The starting design is an 82-residue helical minibinder, and its target is a DUF4307 domain-containing protein from Arthrobacter. How the binder sits is uncertain, because it cannot be placed reliably on the target. All structures and binding effects described here are computational predictions, with no experimental measurements behind them.

Target sequence: MVATGVFSIFAGTPEVSSKDVGFSIDGPAVARVDYEVTKDPGATAQCAVQVLNQSYAIVGWTVVTIPPTNSQSVDGGTSSHSTTVRTESQGVSGGINACWILEES

Starting binder sequence: SHYDEAALEFIRFLLDMLVNIMETANSPKVPKEVFTLFYQVVSMYEKFREENANDPKVLQSKEVKEFEKKLKEVKEKLEAAQ

Co-folded model of the target and the binder:
Amino acid sequence: MVATGVFSIFAGTPEVSSKDVGFSIDGPAVARVDYEVTKDPGATAQCAVQVLNQSYAIVGWTVVTIPPTNSQSVDGGTSSHSTTVRTESQGVSGGINACWILEES
Amino acid sequence: SHYDEAALEFIRFLLDMLVNIMETANSPKVPKEVFTLFYQVVSMYEKFREENANDPKVLQSKEVKEFEKKLKEVKEKLEAAQ
């Protein structure tokens, strides 16, 4: 596997990234999504958390705000989150659709 | 028509969430990802129209007309915030 994003396109380092850790389908209208967010510790981010059905259609999403963190850990800005998402119908999986950095005030 | 109402209400809920994000950001610049989420809402609505294309009673309903008006308003706000 070539690390293509690092070598081929250096136009910009991603300002925020996420990693899906897990999910729990807690009922026919509710799910919980576990994920990690990596960003500059002083930045504020938002993430769209989504839940999909068997057909990969979105049956729910919400947006959460990831505040600045104290980067005293060796991870340098990685934080763990768990978010409950309301769904219109039965979900089967959950994860992050996208994250972005909010412009500083 | 019960199913159609529920599907539209969910799309409306997502649209209302986008409005809340734009208002709480308190910034003239809207992140590119918010535009992507908006176009996902548009895509869901277009699918709703396709699924109901043979039912003008649904497509000409008050609920659909109100939703389209809201959708247009949000689109204009997003384009102005670029």

Each trial makes one or more mutations in the parent, meaning the best binder so far, and compares the result with that parent.

In trial 1, P31L is a predicted loss for binding. Binder Pro31 lies in a loop, and leucine removes the ring that restricts its backbone. The loop may depend on that restraint, but neither version has a reliable placement from which to judge.

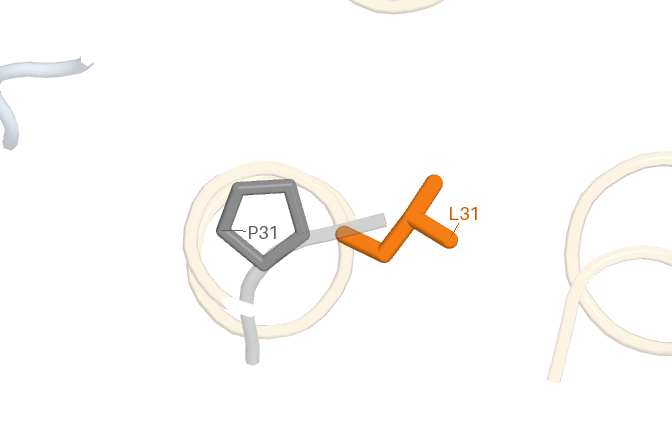
P31L, with the old binder laid onto the new pose and no target residue near enough to draw; close-ups show old side chains in gray, new ones in orange and target residues in blue. Only one of the repeated predictions is pictured each time, with dashes for its possible hydrogen bonds; the description keeps to bonds found in a majority of the models.

In trial 2, A6S/A7E in the binder's first helix has a roughly neutral influence on predicted binding. Two alanines give way to a hydroxyl group and a negative charge. The binding arrangement remains unresolved, and the parent is kept.

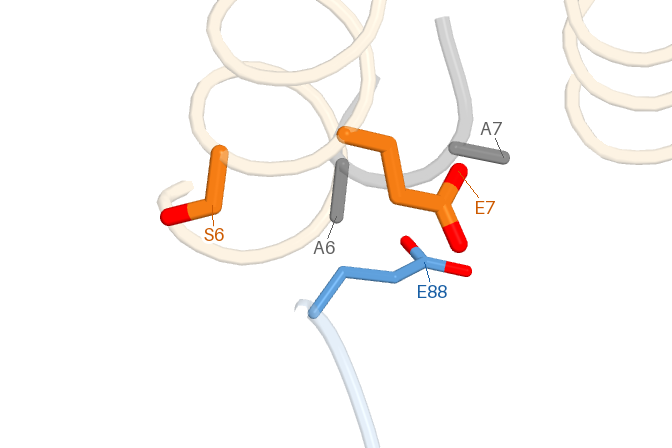
A6S/A7E, shown with target Glu88.

The computed affinity with F10Q, in trial 3, trails that of the parent. An aromatic ring on the first helix becomes a polar amide. The loss of hydrophobic surface may matter, although there are no dependable contacts to confirm this.

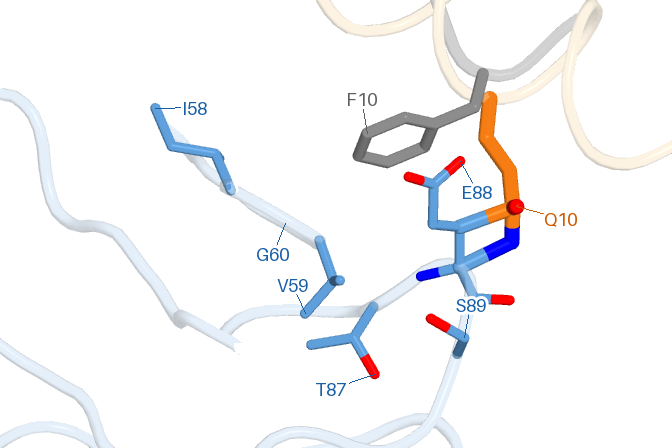
F10Q, shown with target Ile58, Val59, Gly60, Thr87, Glu88 and Ser89.

Trial 4, F10Y/Y39R, amounts to a loss for modelled binding. It adds a hydroxyl to the ring at binder position 10 and replaces an aromatic residue on the second helix with positively charged arginine. The placement is still uncertain, and the two effects cannot be separated.

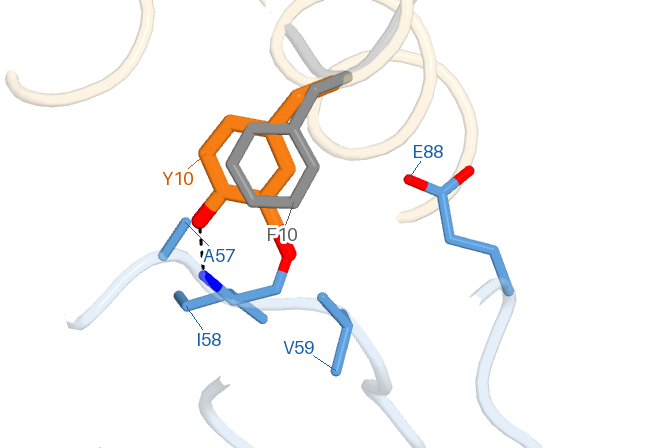
F10Y, with the old binder laid onto the new pose, beside target Ala57, Ile58, Val59 and Glu88.

In trial 5, L18S in the first helix is predicted to disfavor binding. Serine is smaller and more polar than leucine and less suited to a helix, so it may weaken the binder's fold. Neither design docks clearly enough to offer an explanation at the interface.

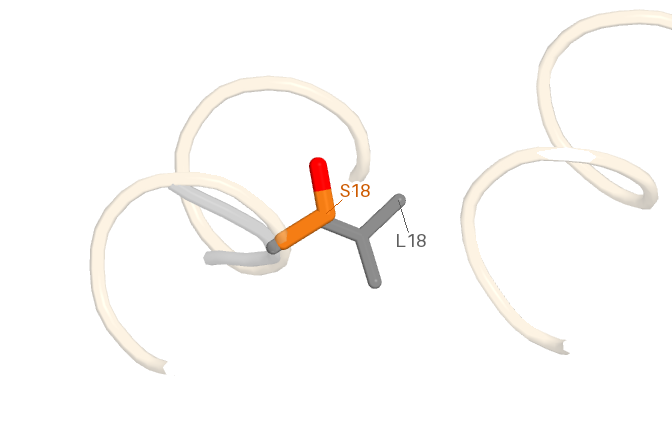
L18S, with the old binder laid onto the new pose and no target residue within drawing distance.

The predicted affinity conferred by N20Q/T24V, in trial 6, far exceeds that of the parent. The previously unplaced binder now has a defined position, with its first helix against the target's strands. Binder Gln20, one methylene longer than asparagine, rests against target Trp61 and forms hydrogen bonds to Thr62 and the backbone of Val63. Binder Val24, which has a methyl where threonine has a hydroxyl, meets target Gln46, Val63 and Trp100. Longer reach and a less polar surface may both help, but neither mutation is tested alone. This double mutant becomes the parent.

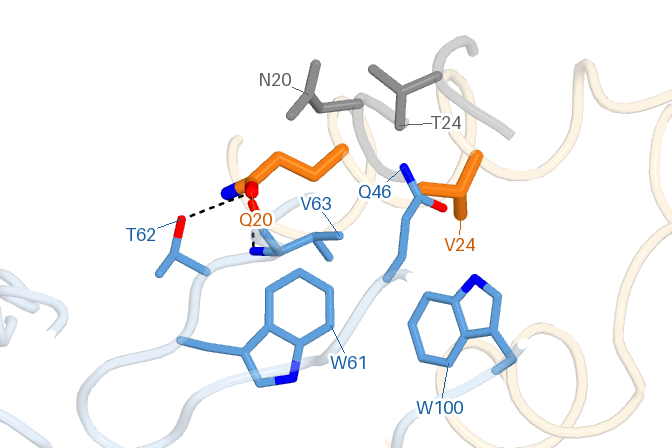
N20Q/T24V, with the old binder laid onto the new pose, among target Gln46, Trp61, Thr62, Val63 and Trp100.

Trial 7, Q40H, is a large loss for predicted binding. Gln40, on the binder's second helix, forms a hydrogen bond to target Asn97. Histidine loses that bond and only grazes target Ile58. Its rigid ring probably cannot put a donor or acceptor where the flexible glutamine does.

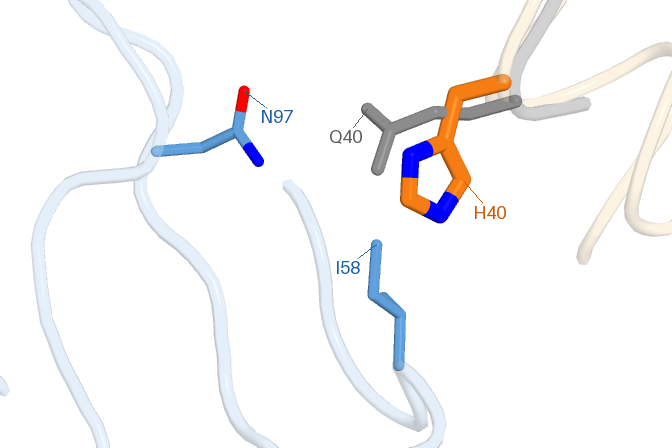
Q40H, shown with target Ile58 and Asn97.

In trial 8, L37I in the second helix favors modelled binding. Leucine contacts target Ala48, Trp61 and Trp100, whereas isoleucine retains the tryptophans without Ala48. The contacts alone do not explain the gain, though branching closer to the backbone may give a better fit against the rings. L37I is carried forward, so the parent is now N20Q/T24V/L37I.

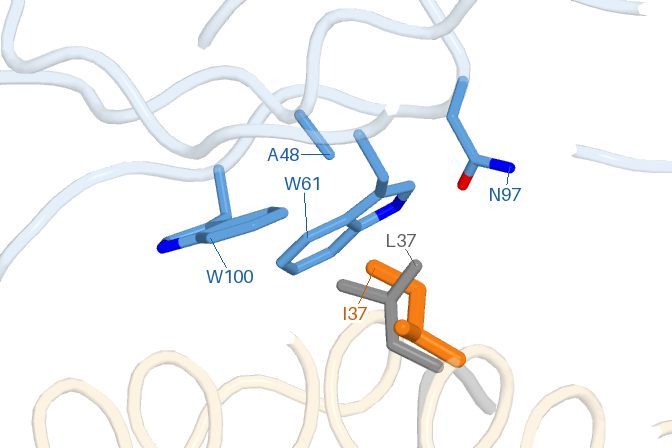
L37I, shown with target Ala48, Trp61, Asn97 and Trp100.

With M17H, in trial 9, the expected affinity falls far below that of the parent. Both side chains reach from the first helix to target Trp61, so the contact itself survives. Flexible, nonpolar methionine plausibly conforms to the indole ring better than the stiffer, more polar histidine.

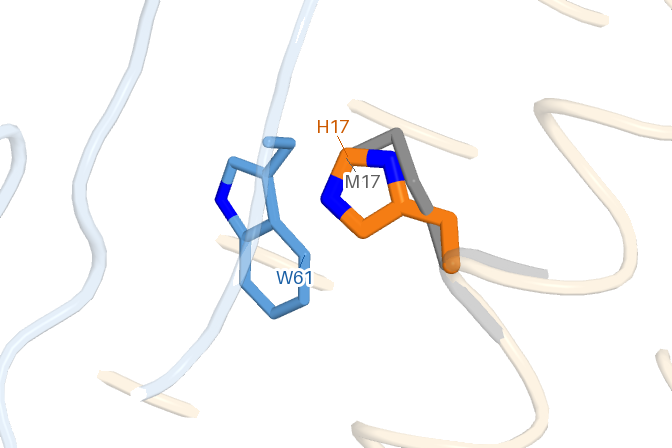
M17H, shown with target Trp61.

Trial 10, F10Y/M17A, comes out as a predicted loss for binding. Binder Tyr10 lies against target Glu88, which phenylalanine only brushes, and binder Ala17 still touches target Trp61. Alanine offers that ring much less surface than methionine, which could outweigh any benefit from tyrosine, but the pairing leaves the cause open.

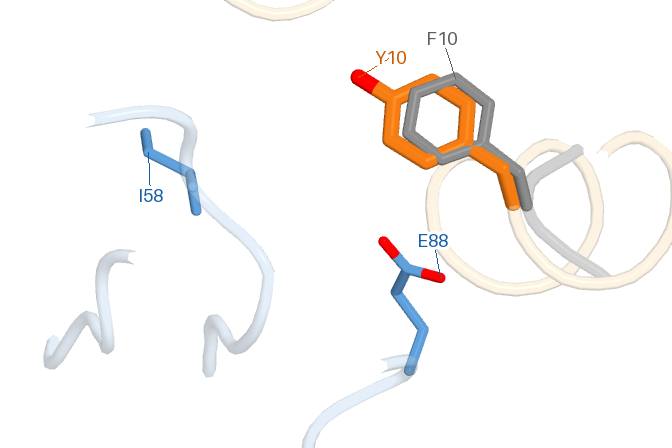
F10Y, shown with target Ile58 and Glu88.

In trial 11, I37M has little influence on computed binding. Methionine keeps isoleucine's contacts with target Trp61 and Trp100, although nearby binder Val34 loses its contact with Trp100. Position 37 appears to accept more than one hydrophobic shape. With no clear gain, the parent retains Ile37.

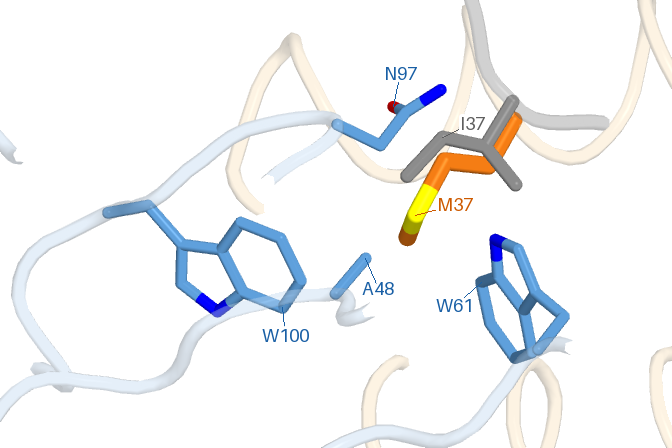
I37M, shown with target Ala48, Trp61, Asn97 and Trp100.

The affinity predicted for P31I, in trial 12, trails the parent's by a wide margin. In the parent, Pro31 in the binder's loop lies against target Trp100, while the isoleucine variant can no longer be placed reliably. Proline rings often pair well with aromatic faces, and they also constrain loops. Together with the earlier leucine result, this suggests that hydrophobicity alone cannot replace proline here.

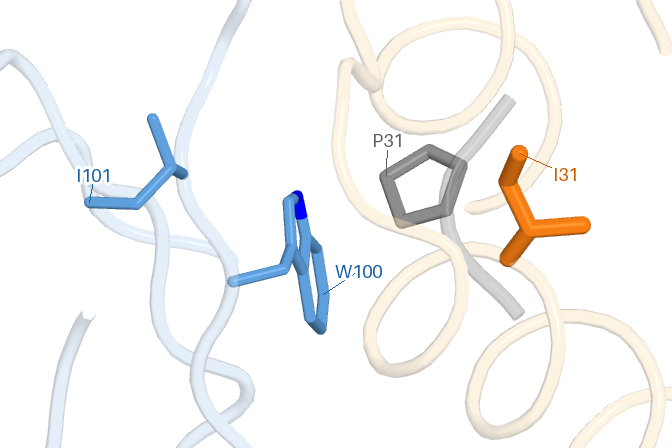
P31I, with the variant laid onto the parent's pose, beside target Trp100 and Ile101.

Trial 13, P31I/V34L, is a large setback for modelled binding. Binder Pro31 and Val34, the latter on the second helix, both touch target Trp100 in the parent, but the variant has no trustworthy binding arrangement. P31I alone produces a large loss, so the trial shows only that leucine at position 34 fails to rescue it.

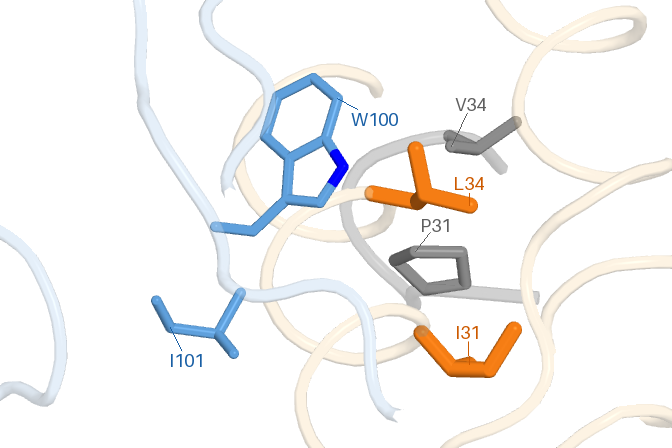
P31I/V34L, shown with target Trp100 and Ile101.

In trial 14, I21R/P28V strongly disfavors predicted binding. In the parent, Ile21 on the first helix makes only glancing contact with target Trp61, and Pro28 in the loop meets target Glu104 and Ser105. The variant's placement is unresolved. A charge near the hydrophobic interface, a less constrained loop, or both could be responsible.

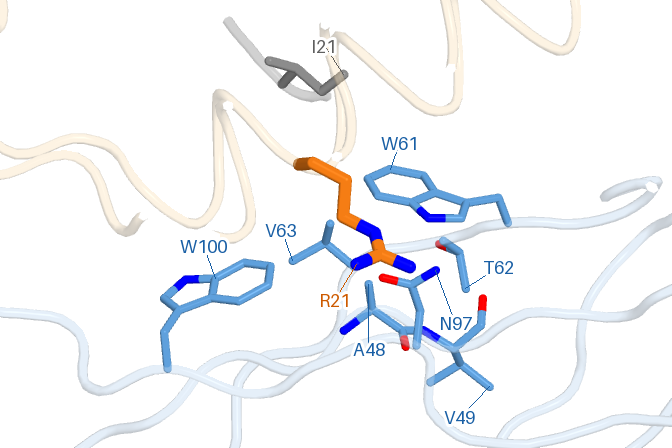
I21R, with the variant laid onto the parent's pose, among target residues including Ala48, Trp61, Val63 and Trp100.

The computed affinity with F13Y, in trial 15, is far below the parent's. Phe13, on the binder's first helix, spans target Ile58, Val59, Gly60, Trp61 and Glu88. Tyrosine gives up the packing against Ile58 and Trp61, adds contact with target Arg86, and forms hydrogen bonds to the backbones of Trp61 and Arg86. These bonds apparently do not repay the lost packing and the cost of taking a hydroxyl out of water.

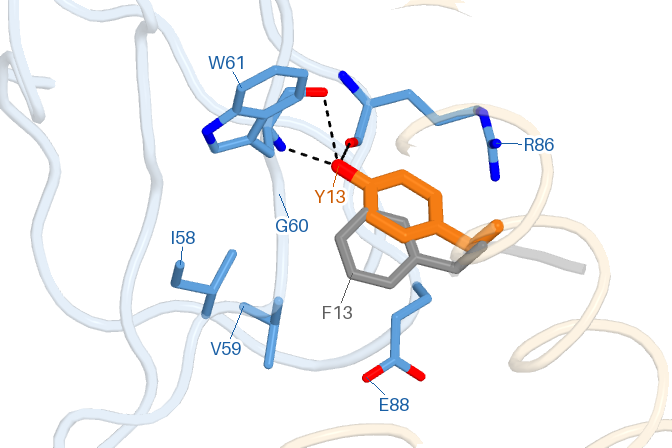
F13Y, shown with target Ile58, Val59, Gly60, Trp61, Arg86 and Glu88.

Trial 16, V24M/V34N, registers as a large predicted loss. Binder position 24 exchanges target Val63 for Trp61 while keeping Trp100, and position 34 now presents a polar amide to Trp100. The binder also shifts: its Val30 gains contact with target Trp100, but its Phe13, Pro28 and Glu33 part from target Trp61, Ser105 and Ala98, respectively. Either the longer methionine or the polar asparagine could drive this rearrangement.

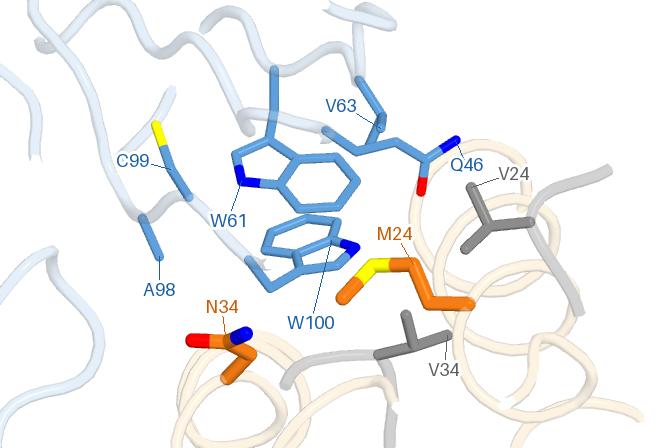
V24M/V34N, shown with target Gln46, Trp61, Val63, Ala98, Cys99 and Trp100.

In trial 17, V24L/E33M is expected to disfavor binding. Leucine at binder position 24 touches target Val63 and Trp100, as valine does. On the second helix, Glu33 contacts target Ala98 and Trp100, whereas methionine keeps only Trp100. The lost contact, the removed charge or leucine's different shape might each contribute.

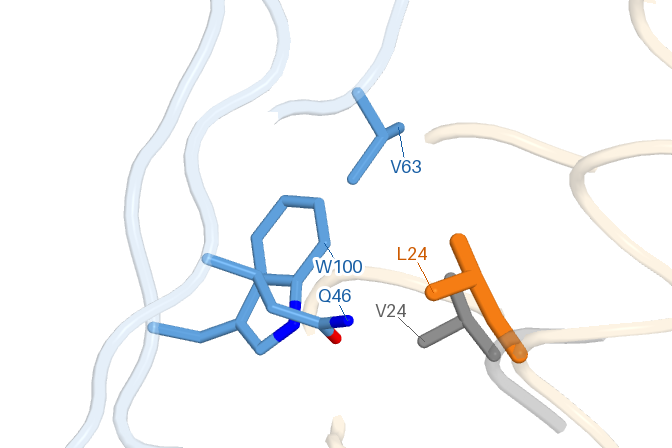
V24L, shown with target Gln46, Val63 and Trp100.

The modelled affinity conferred by V24I, in trial 18, about equals that of the parent. Isoleucine keeps the contact with target Val63 and loses the one with Trp100. It shares valine's branching next to the backbone, which may explain why it is tolerated. The parent retains Val24.

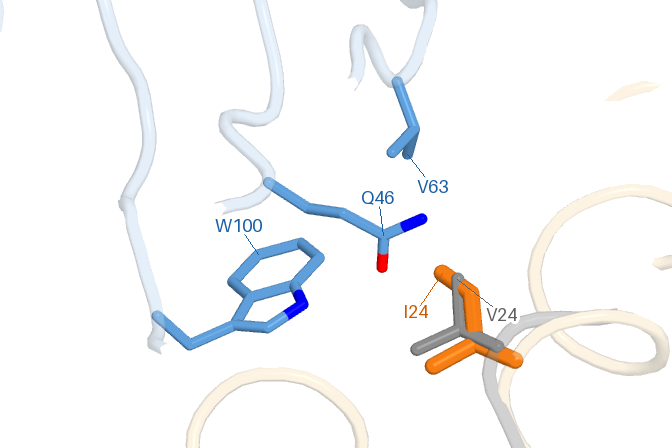
V24I, shown with target Gln46, Val63 and Trp100.

The best design overall is N20Q/T24V/L37I. It ranks far above the starting design in predicted binding, and its interface is modelled with confidence.

Final binder sequence: SHYDEAALEFIRFLLDMLVQIMEVANSPKVPKEVFTIFYQVVSMYEKFREENANDPKVLQSKEVKEFEKKLKEVKEKLEAAQ

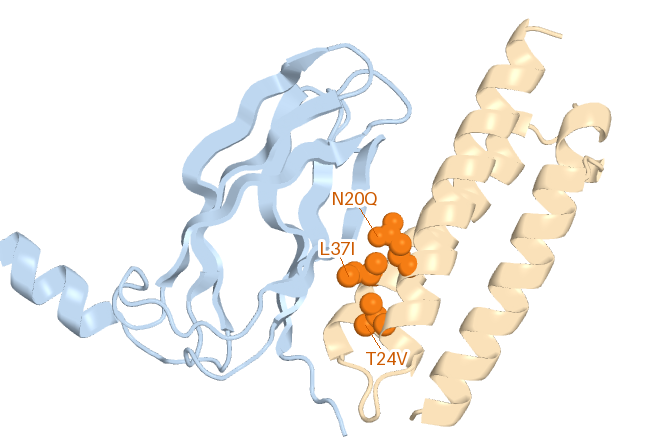
The whole final complex, with the target in pale blue, the binder in pale orange and the side chains that differ from the start as orange spheres.

The predictions favor a binder that covers target Trp61 and Trp100 with closely fitting, mostly nonpolar side chains. Around Trp61, they favor phenylalanine at binder position 13 and methionine at 17. Around Trp100, they favor proline at 31, accompanied in the best design by binder Glu33 and Val34. Binder position 37 bridges both tryptophans and does best with isoleucine or methionine, while position 24 suits valine or isoleucine against target Val63.

The favored polar contacts come from two binder glutamines: Gln20 bonds to target Thr62 and the Val63 backbone, and Gln40 bonds to target Asn97. In the binder's loop, Pro28 and Lys29 extend the interface to target Glu103 through Ser105, although their separate contributions are untested.

The predictions argue most clearly against a hydroxyl on the binder's Phe13 ring, histidine at 17 or 40, and leucine or isoleucine in place of Pro31. Paired mutations give weaker grounds for avoiding a charge at 21, loss of proline at 28, leucine or methionine at 24, and a polar residue at 34. On this target, predicted binding appears to depend more on the shape and polarity of each side chain than on simply adding contacts or hydrogen bonds.